Mutating a nanobody against a phage tail assembly chaperone

The starting design was a 123-residue nanobody (VHH) modelled against the helices and an adjoining strand of a phage tail assembly chaperone from Enterobacterales. The target sequence may represent one domain of the protein. All structures and binding outcomes described here came from computation, and none was measured.

Target sequence: MAKFTLNPNPIFKADVKIRVAGKSEPEVVTFTFKHLPMSKLDELKNEPVNKFFTQIIADWAIEEPYNEDNLKLLFDNYPSAAVAITTTYYNELLGNREKN

Starting nanobody: QVQLQESGGGLVQAGGSLRLTCALSERTSSFLFLGWFRQPPGKEREFVASLFVQFDWAHYTDSVKGRFTISRDNAENTLYLQMNSLKTEDTAVYYCAAVRPGDGTDDDYFSYWGQGTQVTVSS

Co-folded model of the target and the binder:
Amino acid sequence: MAKFTLNPNPIFKADVKIRVAGKSEPEVVTFTFKHLPMSKLDELKNEPVNKFFTQIIADWAIEEPYNEDNLKLLFDNYPSAAVAITTTYYNELLGNREKN
Amino acid sequence: QVQLQESGGGLVQAGGSLRLTCALSERTSSFLFLGWFRQPPGKEREFVASLFVQFDWAHYTDSVKGRFTISRDNAENTLYLQMNSLKTEDTAVYYCAAVRPGDGTDDDYFSYWGQGTQVTVSS
Repeated sequence: MAKFTLNPNPIFKADVKIRVAGKSEPEVVTFTFKHLPMSKLDELKNEPVNKFFTQIIADWAIEEPYNEDNLKLLFDNYPSAAVAITTTYYNELLGNREKN
Repeated sequence: QVQLQESGGGLVQAGGSLRLTCALSERTSSFLFLGWFRQPPGKEREFVASLFVQFDWAHYTDSVKGRFTISRDNAENTLYLQMNSLKTEDTAVYYCAAVRPGDGTDDDYFSYWGQGTQVTVSS
């Protein structure tokens, strides 16, 4: 049984639903995220937008390797992916799950 | 309960411009994301644009990049979509949407939706 501490696990996994043109169901992609303090997330507002994503993402379960070029390709090919990743990340940090 | 109401839709010729307005019941700064979606005739609702409010970072679907601009006015509780160089394929009902940090969301990752405004682009 894991003990609660002030030092959270540095990473966590979550499923991100990404809409694909022509499909009725979103594709589910598992991301490995970095547990950043809220103070660090606030500091990222002064950085280029791609820095935010590379700071919060450690890895993904997509067949192609996780790197900055492939992250840009993901956003180029799947225009809603940025909001899906970001919303999922904050929901996990705040302890809320996707539901209505 | 957050309320959103779109306005500014209408009939416009191809090549023209429209500015959509979304009035929110609270300041835009209270949201994680604000967004615009559209539902073309006989098609599913599709993503158009989003604004990551904390950083004012905009993301656009590829077909509108360079033509549409999402923006907000926090003092006026308002979200905008400036639509330039309109094409007949931009014809749709346009919806604004919002989500707060930690709120439950639908499959499009938004919690609150407007009722829609019709945009019709004629050739």

Numbering is sequential along each chain and follows no antibody scheme. The nanobody's Phe52, Phe55 and Trp57 in CDR2 covered a largely hydrophobic patch around target Leu44, Val49 and Phe52. In CDR1, Leu32 and Phe33 lay along the target helix bearing Val83, Thr86, Thr87 and Tyr90. CDR3 reached the strand and neighboring loop, where its Asp107 and Asp108 formed salt bridges with target Lys17 and Arg19. Each round mutated the best nanobody so far, called the template, and was compared with it.

Round 1. P101G in CDR3 was disfavored by the calculation. Pro101 had rested against target Leu94, and the variant could not be placed reliably. Glycine removes a nonpolar ring and frees the backbone, so lost packing or a looser loop could have been responsible. The starting design remained the template.

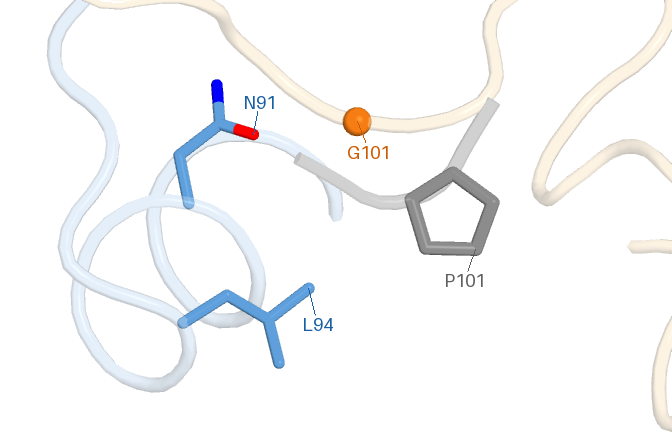
P101G near target Asn91 and Leu94, with the variant laid onto the earlier pose; close-ups show the old side chain in gray, the new one in orange and target residues in blue. In every panel, a dashed line is a polar contact in that particular model; some don't hold up in repeat predictions, and the text doesn't count them.

Round 2. With F52I and Q54Y in CDR2 and D108W in CDR3, the modelled interface deteriorated. The binder's Phe52 had contacted target Phe52, Thr86 and Tyr90, Gln54 had hydrogen-bonded to that tyrosine, and Asp108 had paired with target Arg19. The mutations altered aromatic packing, hydrogen bonding and charge at once, and no dependable pose emerged to separate their effects. None was kept.

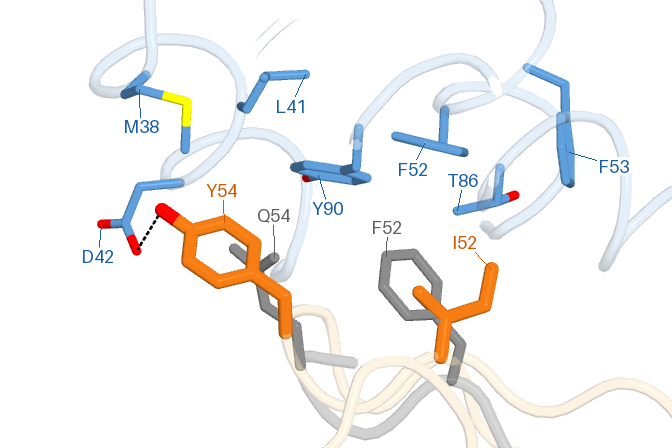
Q54Y and F52I, with target Phe52, Thr86 and Tyr90.

Round 3. W57F in CDR2, with T105F and Y109D in CDR3, gave a poorer predicted binder and was discarded. Trp57 had covered target Val49 and Phe52, while Thr105 only grazed target Thr87. Tyr109 had hydrogen-bonded to the backbone of target Lys17 and lain against Lys17, Ala84 and Thr87. Aspartate lacks the reach and ring for that role, although the variant's uncertain placement left the cause open.

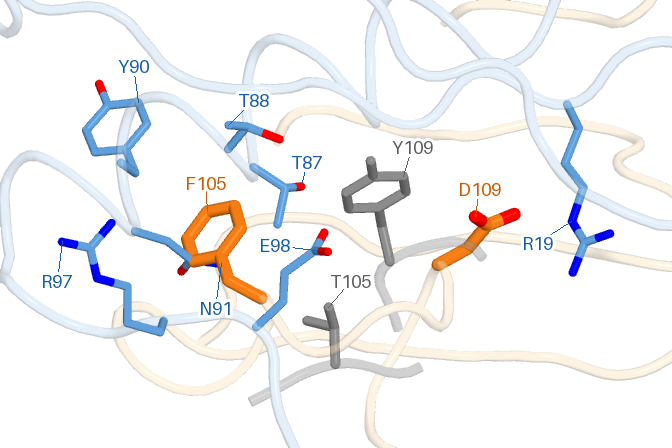
Y109D and T105F laid onto the earlier pose, near target Arg19, Thr87 and Asn91.

Round 4. The calculation disfavored F33P in CDR1, F55V in CDR2 and Y109S in CDR3 as a set. Phe33 had met target Val83 and Thr86, and Phe55 had met target Leu44, Lys45 and Phe52. Shrinking both, along with Tyr109, probably removed too much contact surface. No convincing pose was found, and the template stood.

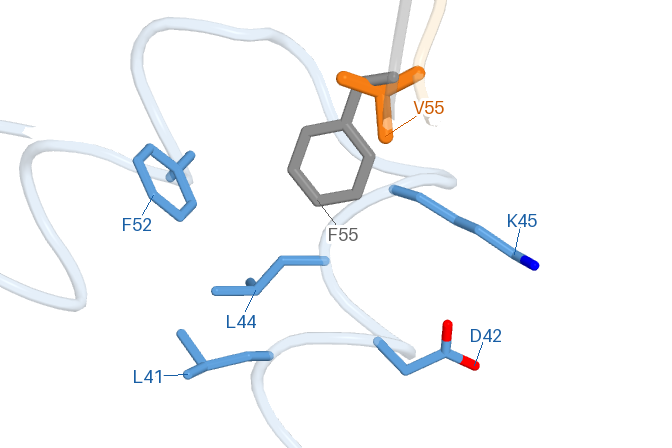
F55V laid onto the earlier pose, beside target Leu44, Lys45 and Phe52.

Round 5. Q54P in CDR2, with P101S and G104V in CDR3, made the modelled interface deteriorate. Proline could not supply Gln54's hydrogen bond to target Tyr90, serine replaced the ring next to target Leu94, and Gly104 had only brushed target Lys99. All of these mutations change backbone freedom, so the loops may have been distorted. The variant had no settled position and was dropped.

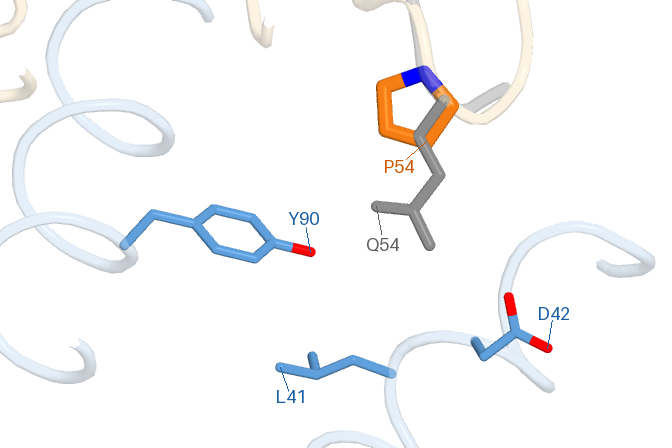
Q54P laid onto the earlier pose, near target Leu41, Asp42 and Tyr90.

Round 6. D107W in CDR3 left predicted binding about the same. Tryptophan could not retain the salt bridge from Asp107 to target Lys17, which suggested that this charge pair was dispensable. With the variant's pose unresolved, however, compensating contacts could not be excluded. The template did not change.

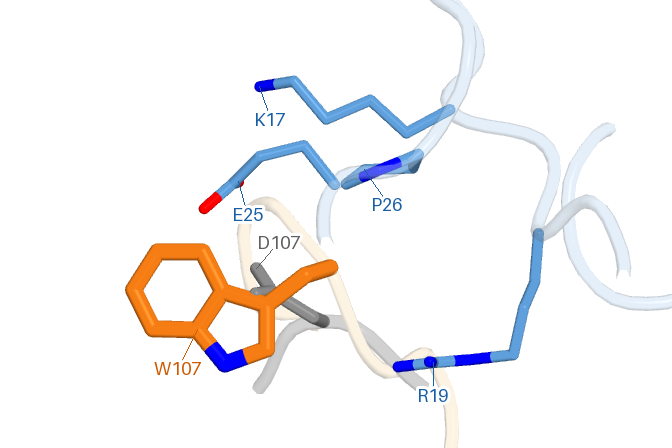
D107W, with target Lys17, Arg19, Glu25 and Pro26.

Round 7. F52Y in CDR2 produced a poorer predicted binder. It added only a hydroxyl to the ring lying against target Phe52, Thr86 and Tyr90. That group may have crowded the site or been buried without a hydrogen-bond partner, though there was no trustworthy pose to check. Phenylalanine stayed.

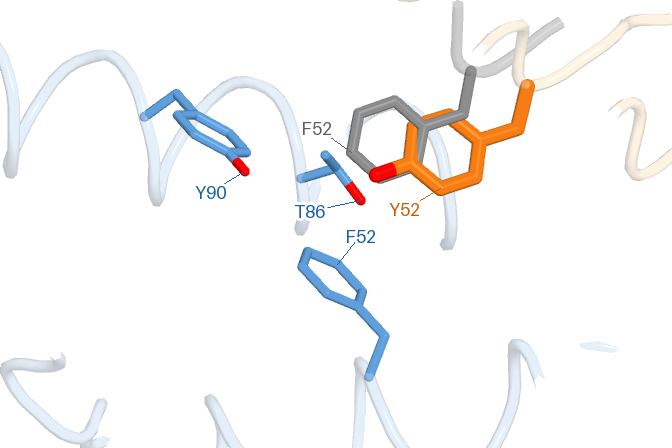
The binder's F52Y, with target Phe52, Thr86 and Tyr90.

Round 8. D103E, D107S and Y109W, all in CDR3, improved the modelled interface. Asp103 had grazed target Asn91 and Asp107 had paired with target Lys17, but neither replacement held a steady contact. Trp109 lay against target Ser80 and Val83, leaving the tyrosine's site by Lys17. The pose shifted, bringing the binder's Trp57 onto target Phe75, while Gln54, Phe55 and His59 lost target Tyr90, Leu44 and Ala82, respectively. The new hydrophobic packing may have outweighed those losses, but no single mutation could be credited. This variant became the template.

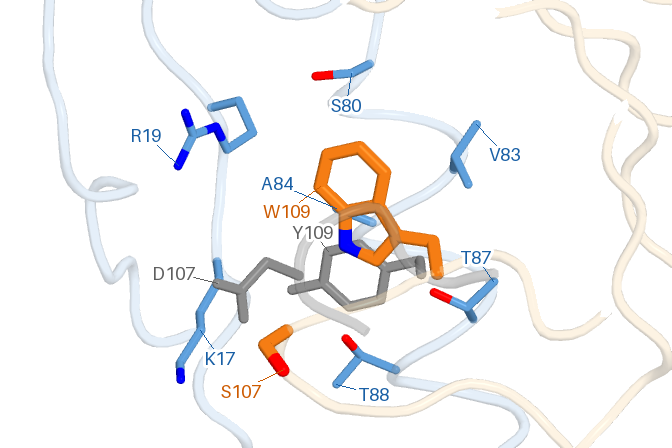
Y109W and D107S, with target Lys17, Ser80 and Val83.

Round 9. L32M in CDR1, with D106S and F110Q in CDR3, was strongly disfavored by the calculation and could not be positioned with confidence. In the template, Leu32 and Asp106 had only marginal contact with target Thr86 and Lys17, respectively, and Phe110 had no steady partner. Such light contacts did not explain so large a drop. The template was retained.

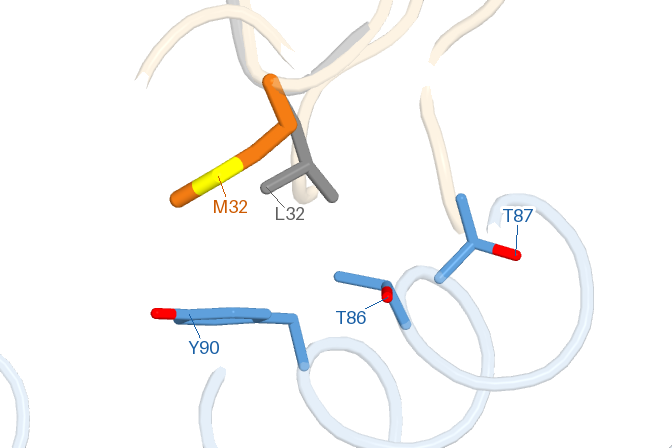
L32M laid onto the earlier pose, beside target Thr86, Thr87 and Tyr90.

Round 10. L32V and F33H in CDR1, with the CDR3 reversion E103D, gave a much poorer predicted binder. Phe33 had covered target Ala82 and Val83, a nonpolar surface likely to suit histidine less well. Valine shortened a side chain that only just reached target Thr86, and Glu103 had no stable contact to lose. No reliable pose resulted, and the set was rejected.

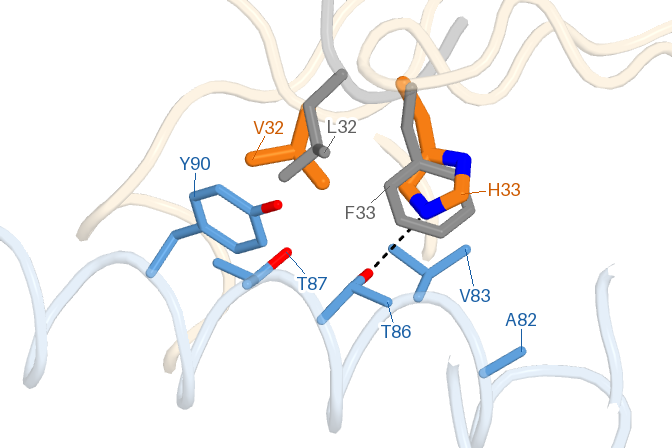
F33H and L32V, with target Ala82, Val83 and Thr86.

Round 11. Under F33K in CDR1, S50T in CDR2 and D106T in CDR3, the modelled interface deteriorated sharply. Ser50 and Asp106 had little or no contact with the target, whereas lysine put a charge where Phe33 had met target Ala82 and Val83. That mismatch was a plausible cause, but it was not tested alone and the pose was uncertain. The template stayed.

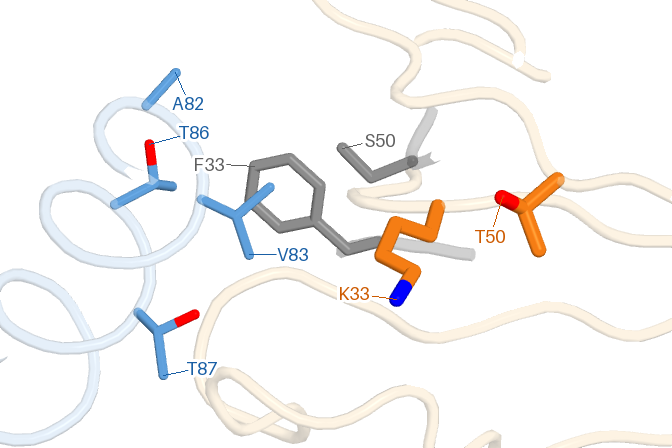
F33K and S50T, with target Ala82, Val83, Thr86 and Thr87.

Round 12. T105Q in CDR3 yielded a much better predicted binder. Thr105 had no steady contact, and the longer glutamine merely brushed target Glu98, too little to explain the gain. The pose shifted, however, and the binder's Glu103 gained a backbone hydrogen bond to target Asn91. The benefit was therefore probably indirect, through the seating of the loop. The mutation was carried forward.

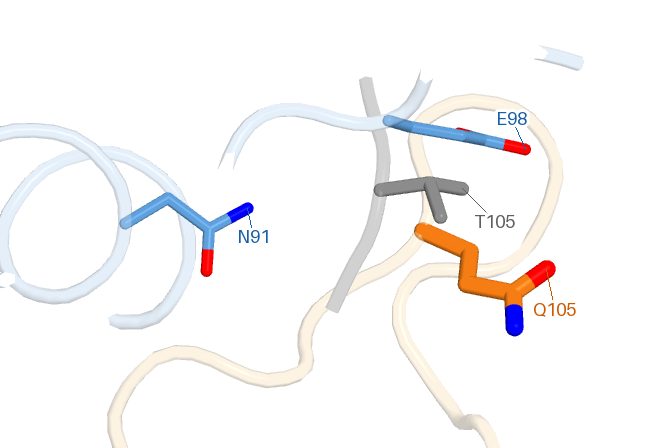
T105Q, with target Asn91 and Glu98.

Round 13. T28P in CDR1, with the CDR3 reversions S107D and W109Y, was heavily disfavored. Position 28 stayed clear of the target. Asp107 traded serine's backbone hydrogen bond to target Arg19 for a salt bridge and contact with target Pro26, but approached the like charge of target Glu25. Trp109 had by now settled against target Lys17, Ala84 and Thr87; tyrosine kept those contacts and added hydrogen bonds to Thr88 and the Lys17 backbone.

The pose also shifted. The binder's Gln54, Trp57 and Gly102 gained contacts, but its Leu32, Phe33 and Phe52 lost target Thr86, Ala82 and Val49, respectively. Repulsion and lost packing may have outweighed the additions. The round 12 design remained the template.

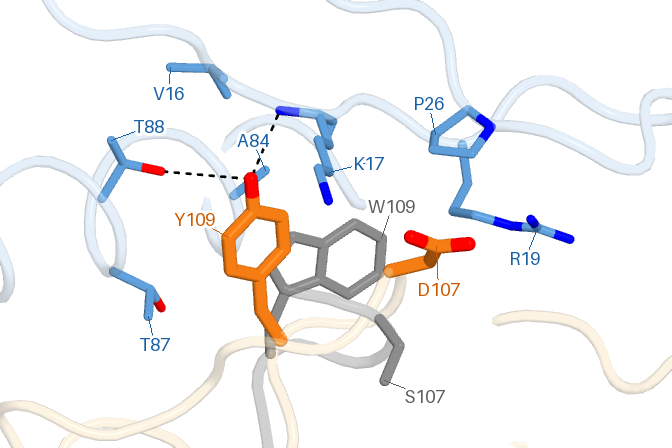
W109Y and S107D, with target Lys17, Arg19, Pro26 and Thr88.

Round 14. F33I in CDR1, F55Y in CDR2 and G102H in CDR3 made a far poorer predicted binder, with no credible placement. Phe33 had spanned target Ala82, Val83 and Thr86, and Phe55 had nestled among target Leu44, Lys45, Val49 and Phe52. Gly102 had formed a backbone hydrogen bond to target Asn96. A lost ring, an added hydroxyl or a crowded turn could each have been costly. All were discarded.

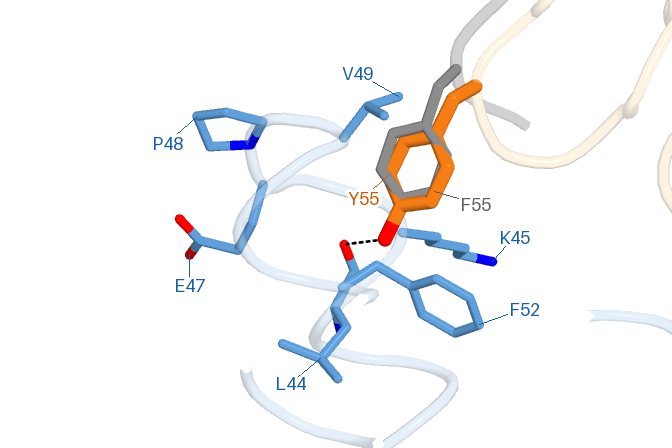
F55Y, with target Leu44, Lys45, Val49 and Phe52.

Round 15. W109Y alone in CDR3 caused the modelled interface to deteriorate markedly. Tyrosine preserved tryptophan's packing with target Lys17, Ala84 and Thr87 and again hydrogen-bonded to Thr88 and the Lys17 backbone. Elsewhere, framework Lys65 lost its hydrogen bond to the backbone of target Asp76. These changes did not readily explain the size of the drop, but added hydrogen bonds evidently guaranteed no gain. The template kept Trp109.

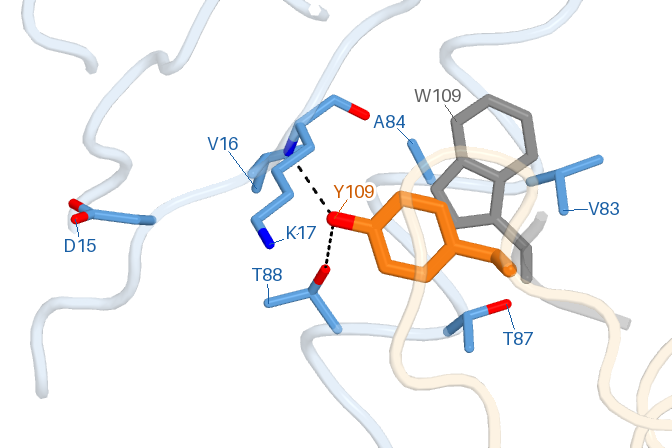
W109Y, with target Lys17, Ala84, Thr87 and Thr88.

Round 16. The calculation strongly disfavored W57F in CDR2 combined with E103F and S107R in CDR3. Trp57 had bridged target Val49, Phe53 and Phe75, a spread that a smaller ring might not cover. Glu103 and Ser107 had made backbone hydrogen bonds to target Asn91 and Arg19, and an arginine near Arg19 risked repulsion. Without a clear pose these remained possibilities, and nothing was kept.

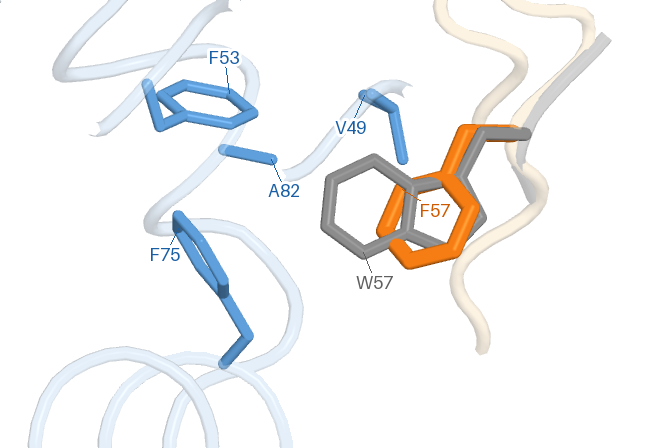
W57F laid onto the earlier pose, beside target Val49, Phe53 and Phe75.

Round 17. L32D in CDR1, W57V in CDR2 and Q105I in CDR3 led to a much poorer predicted binder. Leu32 had lain along target Thr86, Thr87 and Tyr90, but aspartate reached only Tyr90. Val57 kept target Val49 while losing Phe53 and Phe75. Ile105 lost the faint contact with target Glu98, and framework Lys65 lost its bond to the target Asp76 backbone. Thinner hydrophobic coverage was the likeliest explanation. The template held.

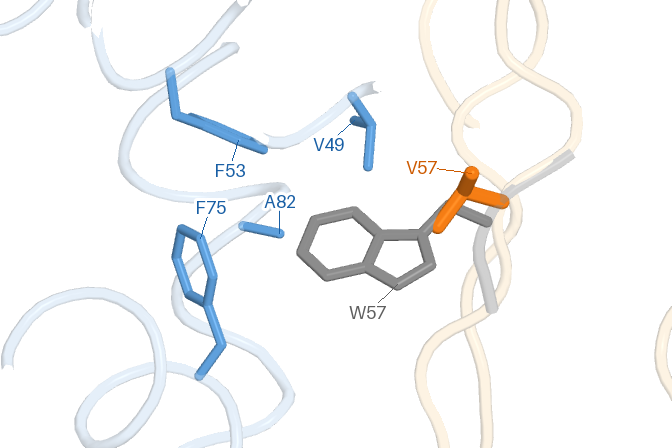
W57V, with target Val49, Phe53, Phe75 and Ala82.

Round 18. With H59Y in CDR2 and E103D and G104T in CDR3, the modelled interface deteriorated greatly. His59 had rested on target Pro79, and both Glu103 and Gly104 had made backbone hydrogen bonds to target Asn91. A branched threonine may have disturbed that turn, or the larger tyrosine may have fitted badly. The variant could not be docked dependably and was set aside.

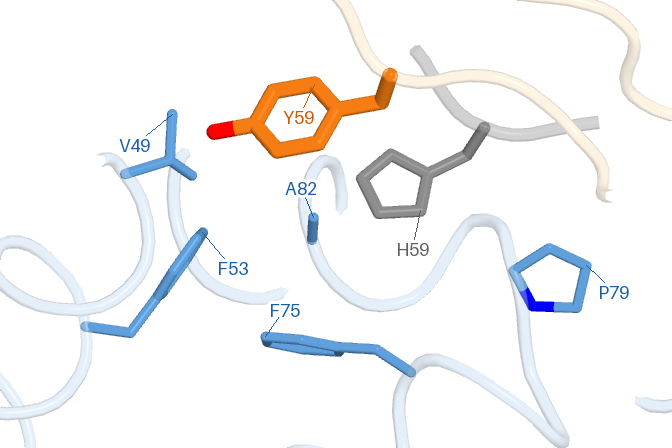
H59Y, with target Phe75, Pro79 and Ala82.

Round 19. T28P in CDR1, with the CDR3 reversions Q105T and W109Y, was favored by the calculation. Neither Pro28 nor Thr105 held a steady target contact, so the light touch on target Glu98 disappeared. Tyr109 left tryptophan's site against target Lys17, Ala84 and Thr87 to lie against Arg19, Val83 and Ala84, hydrogen-bonding to the backbones of Lys17 and Arg19. The binder's His59 also gained target Phe75. Since W109Y alone had been disfavored, the accompanying mutations presumably let the tyrosine sit differently. This variant became the template.

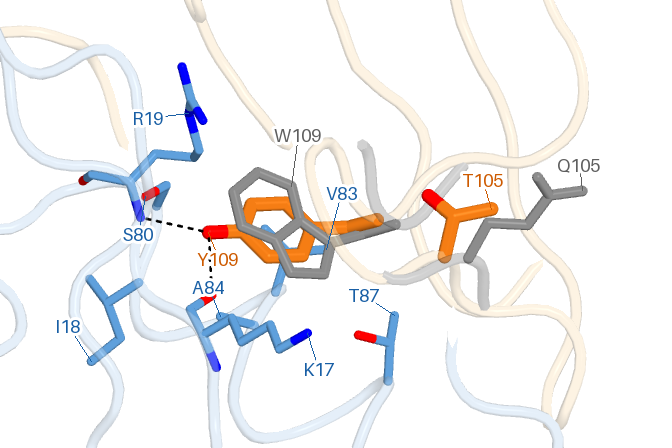
W109Y and Q105T, with target Lys17, Arg19, Val83 and Ala84.

The round 19 design was the best overall, a far better predicted binder than the start, with a confidently modelled interface. Positions 105 and 109 had returned to their original residues, leaving T28P, D103E and D107S as the only differences.

Final nanobody: QVQLQESGGGLVQAGGSLRLTCALSERPSSFLFLGWFRQPPGKEREFVASLFVQFDWAHYTDSVKGRFTISRDNAENTLYLQMNSLKTEDTAVYYCAAVRPGEGTDSDYFSYWGQGTQVTVSS

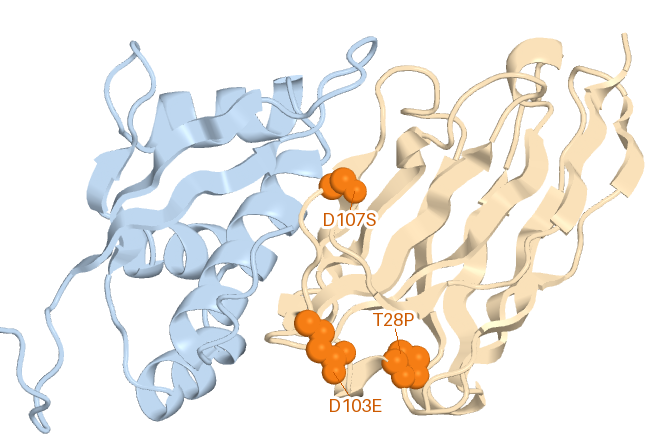
The final complex, with the target in pale blue, the binder in pale orange and side chains that differ from the start as orange spheres.

Against this target, the predictions favored broad hydrophobic coverage. The binder's Phe52, Phe55 and Trp57 supplied aromatic rings for the patch formed by target Leu44, Val49, Phe52, Phe53 and Phe75, with His59 and framework Phe47 beside target Pro79. The nonpolar Leu32, Phe33, Val99, Pro101 and Phe110 lined the target helix from Ala82 to Tyr90. Around this core, the favored design used backbone hydrogen bonds from binder residues 102 to 104 to target Asn91 and Asn96, and salt bridges from Lys65 and Asp106 to target Asp76 and Lys17. Binder position 109 favored a large aromatic between helix and strand, with the choice of tyrosine or tryptophan depending on the rest of the design.

The predictions argued against a hydroxyl on the binder's Phe52 and a glycine at 101. Smaller or charged replacements in the hydrophobic core, and side chains added at Gly102 or Gly104, were also disfavored, though only ever in combination with other mutations. Extra salt bridges and hydrogen bonds did not by themselves mark a better predicted binder, and the gains appeared to depend on how CDR3 and the whole nanobody were seated.